Tuning a minibinder against a Vibrio DUF4402 domain

A histidine on an exposed strand was the most distinctive residue of this site, with five side chains of the starting binder gathered around it. The target was a DUF4402 domain-containing protein from Vibrio, possibly just one domain of it, and the binder was an 85-residue miniprotein. All structures and effects here were computed, and none was checked by experiment.

Target sequence: MKTIKSLTLFFSVFVLITNTHASIDTAERHLKRLQLKQVESFDFGRLIRNGNLKGTITISPSGQVIERNIRALERIKPALFYLCGEPNHKFQLELPTQVNLKSIKASSISIGDFTSNLNNWEGQLPVSGCKNIRIGATIEWYSHKNIGGIDSHFPISVHYVNPQ

Starting binder: DEEKELEKEMNLPKYAVMYARALLNGGAIIHIRFKGNPIYIPPDKLPKKVQIKILKAALKRLDPNDPEDKELYEAVKKKLEELEQ

This is the structural model for those sequences.
Amino acid sequence: MKTIKSLTLFFSVFVLITNTHASIDTAERHLKRLQLKQVESFDFGRLIRNGNLKGTITISPSGQVIERNIRALERIKPALFYLCGEPNHKFQLELPTQVNLKSIKASSISIGDFTSNLNNWEGQLPVSGCKNIRIGATIEWYSHKNIGGIDSHFPISVHYVNPQ
Amino acid sequence: DEEKELEKEMNLPKYAVMYARALLNGGAIIHIRFKGNPIYIPPDKLPKKVQIKILKAALKRLDPNDPEDKELYEAVKKKLEELEQ
């Protein structure tokens, strides 16, 4: 009789299949709360624009940078999050499509076009219960005015998929 | 008034439902400032009055008769009752 440690994953899937209807409400109440912790923040450093043109700067989850009429004067970094929750369970992140950033000098600037190392913002927590998530973004600068101070907030949410 | 400024900066009319999801299910609030690294705020570390305003704004935007909204509506209502005790 073989030891079935790798089938612990299969056993979990089997139990999910056989007990889904009987314990849907109970399983949801017992799942670990998802916690999303910052490991590294977005870092766009100091940015300069090329004259009065509309500009964009994009950082991918892997750290690739594409600049159009904006140049970063310092190294920029994508965001890195550490998501912890119930092992082997699927999750989905939700982010806004685009966020207009408030500028003290009334310049028009936004962050959006978020990307990640996840497929369609979905993933599965490993057996350890924690997973690194890298998020890229695009800054767009529309105004001819300098970016003054910026002070804006937006949410990131995460939830379990198939909480049945 | 720091609380009023935070509410304005959060743009609750646009994001209230998503903030509520972050508060109830998990997530983060990203505070972006120029000339500094973004600050990530755990939603449950927000002042209680701000949490209540988020949930009330979300409640106004959820339809309890829409199957897609019903679960979140009830969770928001329950959490709001807990906070207002």

That histidine was the target's H153. The binder's first strand and adjoining loops made backbone hydrogen bonds along target residues 150 to 158. Its second helix lay across the target's E94, L95, P96 and P155, while binder P38 and Y40 reached a patch around target Q38, S41 and F42. Every change below was made in the binder, and each round was compared with the incumbent, the best design so far.

Round 1, E9I+Y19G, left predicted affinity about level, so the starting design stayed. In the first helix, I9 still touched target H153 and removed a negative charge near target D151, but lost a backbone hydrogen bond. In the second helix, glycine gave up the tyrosine's hydrogen bond to the H153 backbone and its contact with target F154. A gain may have offset a loss, though the pair could not show that.

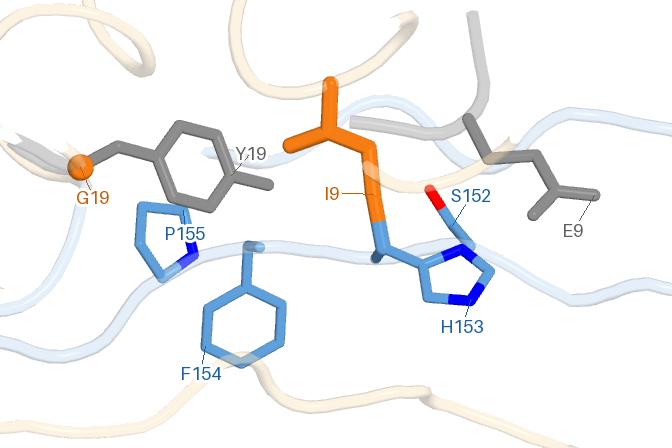
E9I+Y19G near target H153, F154 and P155, with the old binder overlaid on the new pose; old side chains are gray, new ones orange and target residues blue. In every panel, a dashed line is a polar contact in that particular model; the text counts only contacts that most of the models share.

Round 2 tried G27S+Y40I, which scored below the incumbent and was dropped. Binder G27, in the first strand, had only grazed target L36 and I156 to V158, while Y40, in the second strand, had rested against target Q38. The variant could not be placed reliably, and neither change could be singled out.

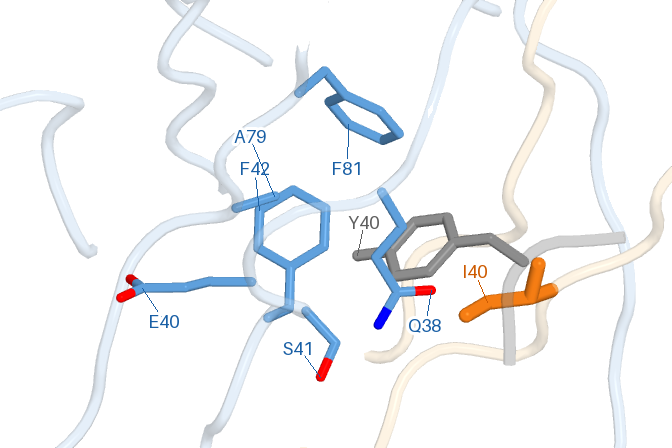
Y40I overlaid on the earlier design's pose, near target Q38, S41, F42 and F81.

E9L, in round 3, made no real difference to predicted binding and was not kept. Leucine retained the backbone hydrogen bond with target H153 and touched target K102 and D151, while binder K8 lost its bond to K102. Swapping the acid for a hydrophobic side chain was apparently not enough to help.

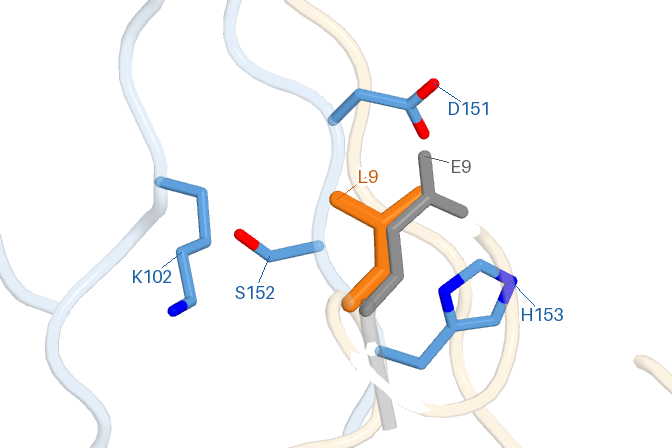
E9L beside target K102, D151 and H153.

In round 4, H31Q gave higher predicted affinity and became the incumbent. This first-strand position kept its hydrogen bond to target D151 and its contact with H153, although it no longer lay against D151. Binder R33 now did, and binder E9 no longer had its charge close to that aspartate. The flexible amide may have preserved the polar link while letting its neighbors settle more comfortably.

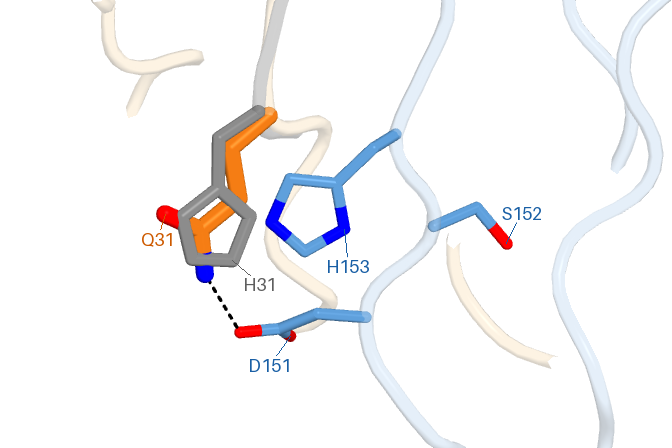
H31Q with target D151, S152 and H153.

Round 5 brought L23F, a far poorer predicted binder that was discarded. L23, late in the second helix, had bonded to target R33 through its backbone, and the variant had no dependable placement. That backbone contact did not explain the result, but a bulky ring might have disturbed the binder's own packing.

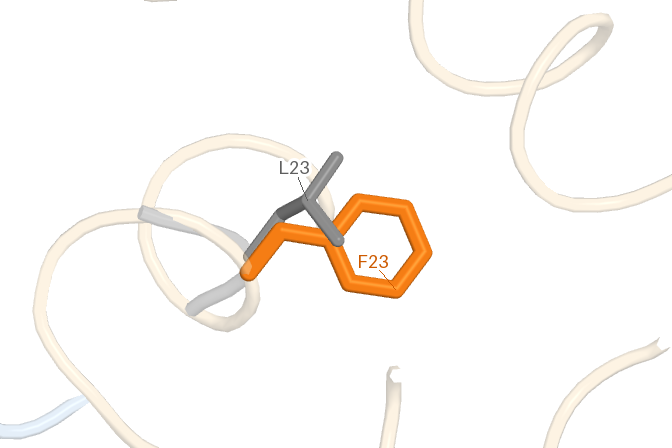
L23F, with no target residue near enough to be drawn.

L23V, in round 6, was predicted to weaken binding and was also set aside. The backbone bond to target R33 survived, but more distant contacts went, including binder I32 with target I111 and binder N37 with target D43. With both a larger and a smaller residue doing worse, leucine seemed to help hold the binder in shape.

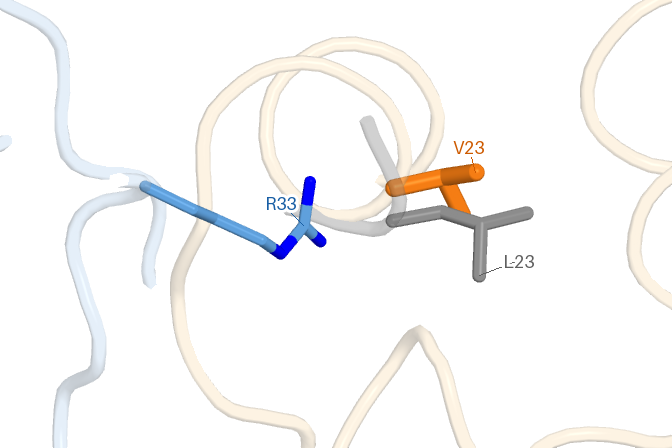
L23V next to target R33.

With N25D in round 7, predicted affinity was lower and the incumbent stood. At the end of the second helix, both residues only skimmed target R33, L34, V158 and H159, so the new acid gained no salt bridge. Binder E9 moved back near target D151, and N37 lost its bond to target D43. The local contacts offered no clear cause.

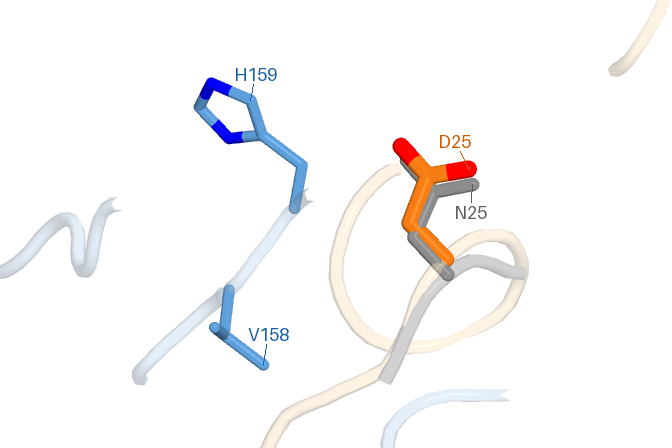
N25D near target V158 and H159.

Round 8, R21K+A28M, scored above the incumbent, and both changes were carried forward. Lysine kept the second helix's salt bridge to target E94. In the first strand, methionine preserved the backbone pairing with target I156 and reached target L36 and K37, which alanine had not. Binder Y40 also gained hydrogen bonds to target S41 and the F42 backbone. The extra nonpolar contact was a plausible reason, but neither change was tested alone.

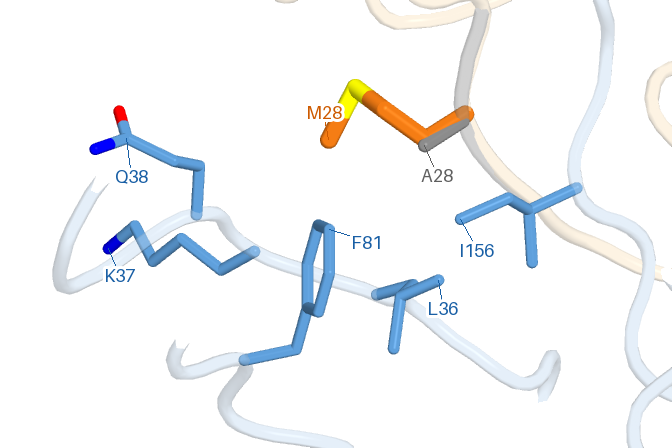
A28M among target L36, K37, Q38, F81 and I156.

G26T made a poorer predicted binder in round 9 and was rejected. In the loop between the second helix and first strand, threonine kept the backbone bond with target V158, added one to the target's L34 backbone and touched L34 to L36. However, binder Y15 and M18 lost target P155, and A22 lost target S157. A side chain in this turn probably nudged the helix away, costing more than the new contacts repaid.

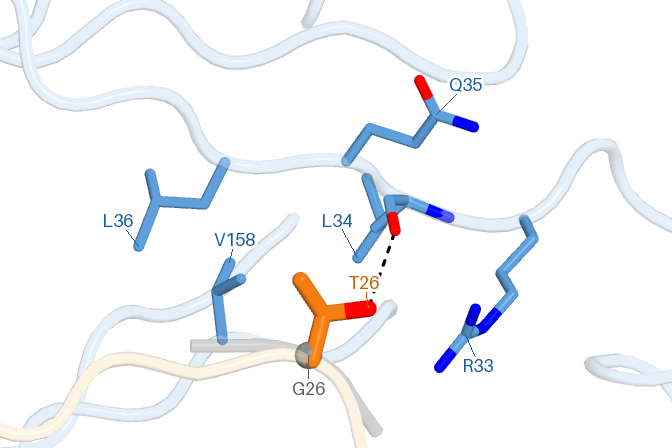
G26T beside target L34, Q35, L36 and V158.

Round 10, I29V+Y40D, scored about even with the incumbent, which remained in place. Valine still met target H153 from the first strand. Aspartate touched only target Q38, giving up the tyrosine's contact with F81 and its bonds to S41 and F42. Meanwhile, binder I30 picked up F81 and I32 picked up F42, which may have compensated.

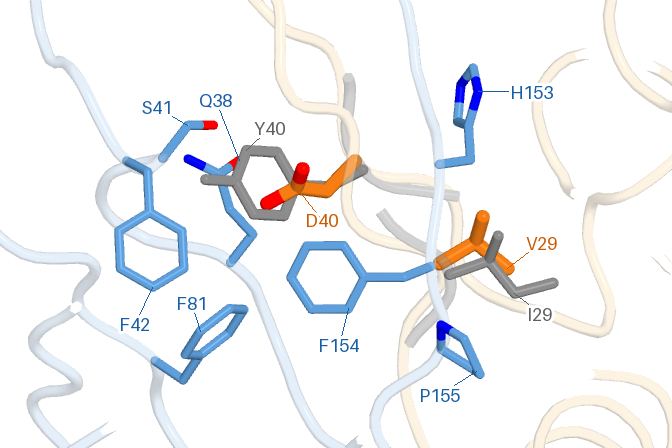
I29V+Y40D with target Q38, S41, F42, F81, H153 and P155.

For M18W+N37K in round 11, predicted affinity was far lower, and no trustworthy complex emerged. Binder M18 had sat against target L95, P96 and P155, while N37, in a loop, had only brushed target S41 to D43. Tryptophan may have been too large for its spot, but the lysine could not be excluded as the cause. Neither was kept.

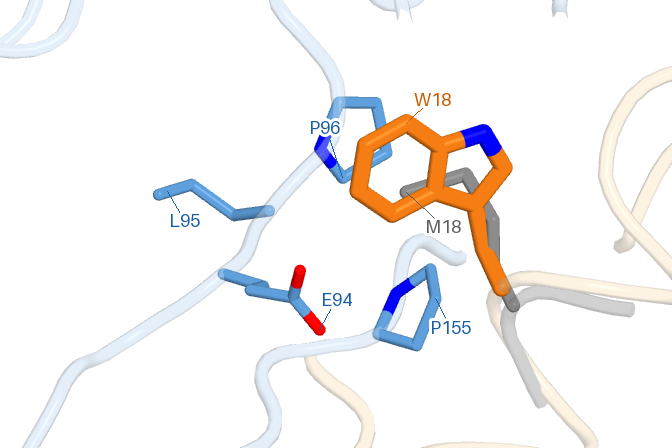
M18W at target E94, L95, P96 and P155.

Round 12 tested P38A, which was predicted to weaken binding greatly and went no further. The loop proline had leaned on target F42. Alanine made backbone hydrogen bonds with S41 and F42 instead, while binder Y40 lost its bond to S41 and I32 lost target I111. Proline's rigid ring probably shaped the loop in a way that extra hydrogen bonds could not replace.

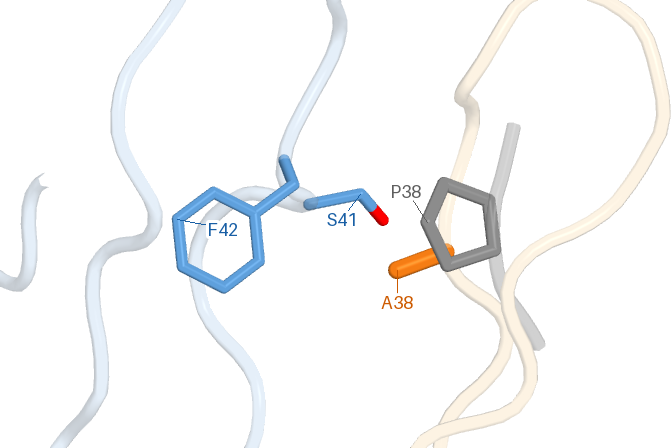
P38A beside target S41 and F42.

N25T+Y40F scored far below the incumbent in round 13 and was abandoned. Binder N25 had been touching target H159, and phenylalanine lacked the hydroxyl with which Y40 could bond to target S41 and F42. The variant's position was too uncertain to inspect, so the loss could have come from either change.

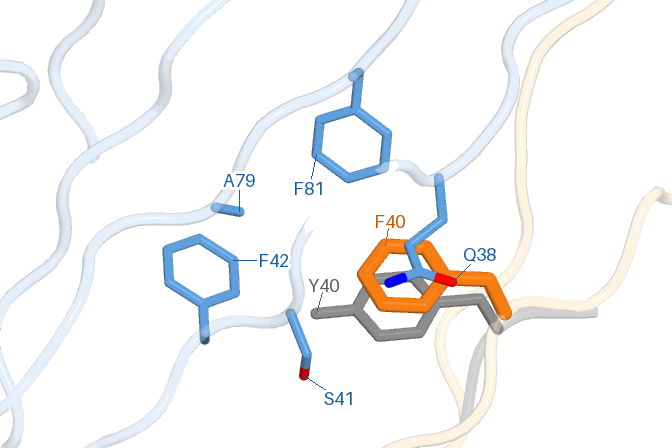
Y40F overlaid on the earlier design's pose, near target Q38, S41, F42 and F81.

Round 14, A22E+F34H, produced a much poorer predicted binder, again with no reliable docking, and was dropped. Binder A22 had fitted against target S157, and the loop residue F34 against target G148 and G149. A long acid might have crowded the helix near target E94, or histidine might have been too polar to replace the phenyl ring.

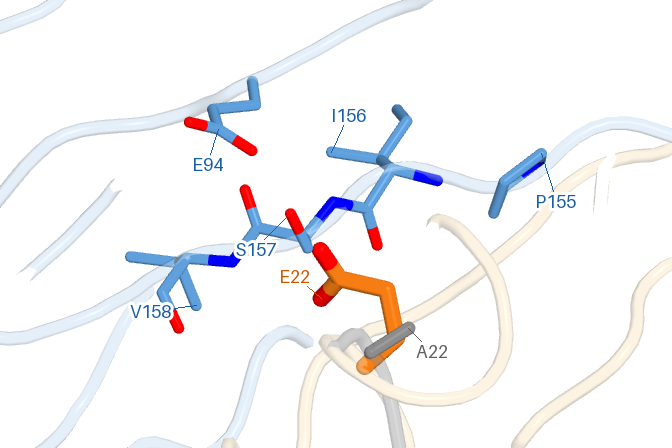
A22E overlaid on the earlier design's pose, near target E94, P155 and S157.

In round 15, Y40T lowered predicted affinity sharply and was not retained. No credible arrangement was found, and a short, branched side chain could hardly have spanned target Q38, S41, F42 and F81 as tyrosine did. Yet aspartate had been tolerated here alongside I29V, so losing the ring was not a complete explanation.

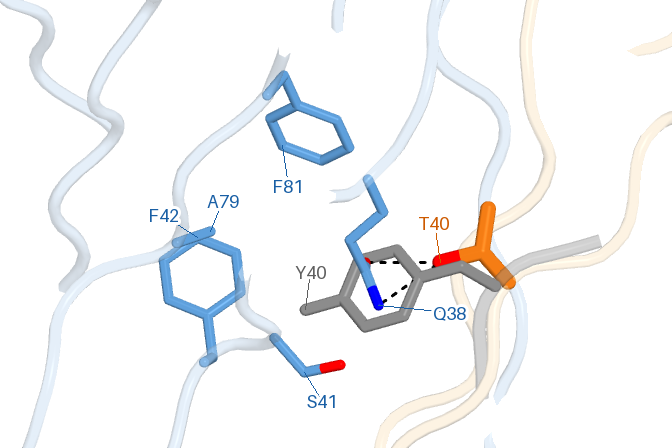
Y40T near target Q38, S41, F42 and F81.

E9R, in round 16, was predicted to strengthen binding and became the incumbent. Arginine kept the contact and backbone bonding with target H153, lay against D151 and formed a salt bridge with it. Since isoleucine, paired with Y19G, and leucine had brought no gain, the opposite charge was the likely benefit. Binder I32 lost target I111 here too, suggesting that this contact was dispensable.

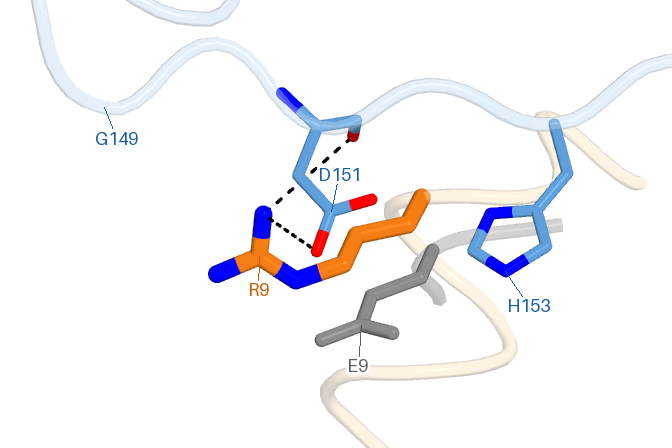
E9R with target G149, D151 and H153.

Round 17, M18L+L24V, was a better predicted binder, and both second-helix changes were kept. Leucine held methionine's contacts with target L95, P96 and P155 and added E94, while valine maintained the backbone bond to target R33. A snugger fit at position 18 was a reasonable guess, although the pair left the credit unresolved.

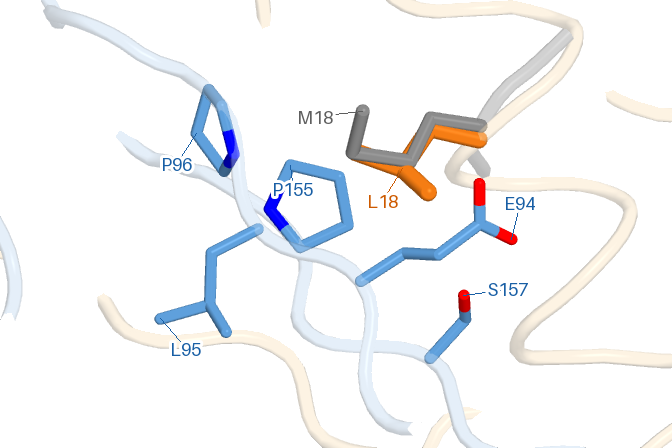
M18L among target E94, L95, P96, P155 and S157.

The best design overall carried E9R+M18L+R21K+L24V+A28M+H31Q. It scored far above the start, with a confidently predicted interface.

Final binder: DEEKELEKRMNLPKYAVLYAKALVNGGMIIQIRFKGNPIYIPPDKLPKKVQIKILKAALKRLDPNDPEDKELYEAVKKKLEELEQ

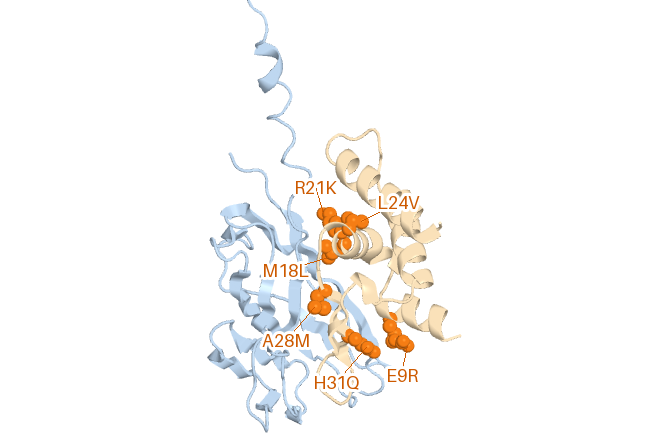
The final complex, with the target pale blue, the binder pale orange and side chains that differ from the start as orange spheres.

Taken together, the predictions favored a binder that paired its backbone along target I150 to V158, with hydrophobic I30, I32 and F34 covering target F154, I156, L101 and I147. Near target D151 and H153, they favored arginine at binder position 9 and glutamine at 31. The best design also placed a medium-sized aliphatic residue at 18 against the target's prolines, a positive charge at 21 opposite target E94, and methionine at 28 against target L36 and K37, though these came from paired changes.

The predictions also favored keeping binder L23, N25, G26 and P38, with tyrosine the safest choice at 40. The changes to avoid were resizing residue 23, putting an acid at 25, threonine at 26 or 40, and removing the loop proline, even when new hydrogen bonds appeared. Bulk at 18, charge at 22 and a polar ring at 34 remained suspect, but were never tested alone.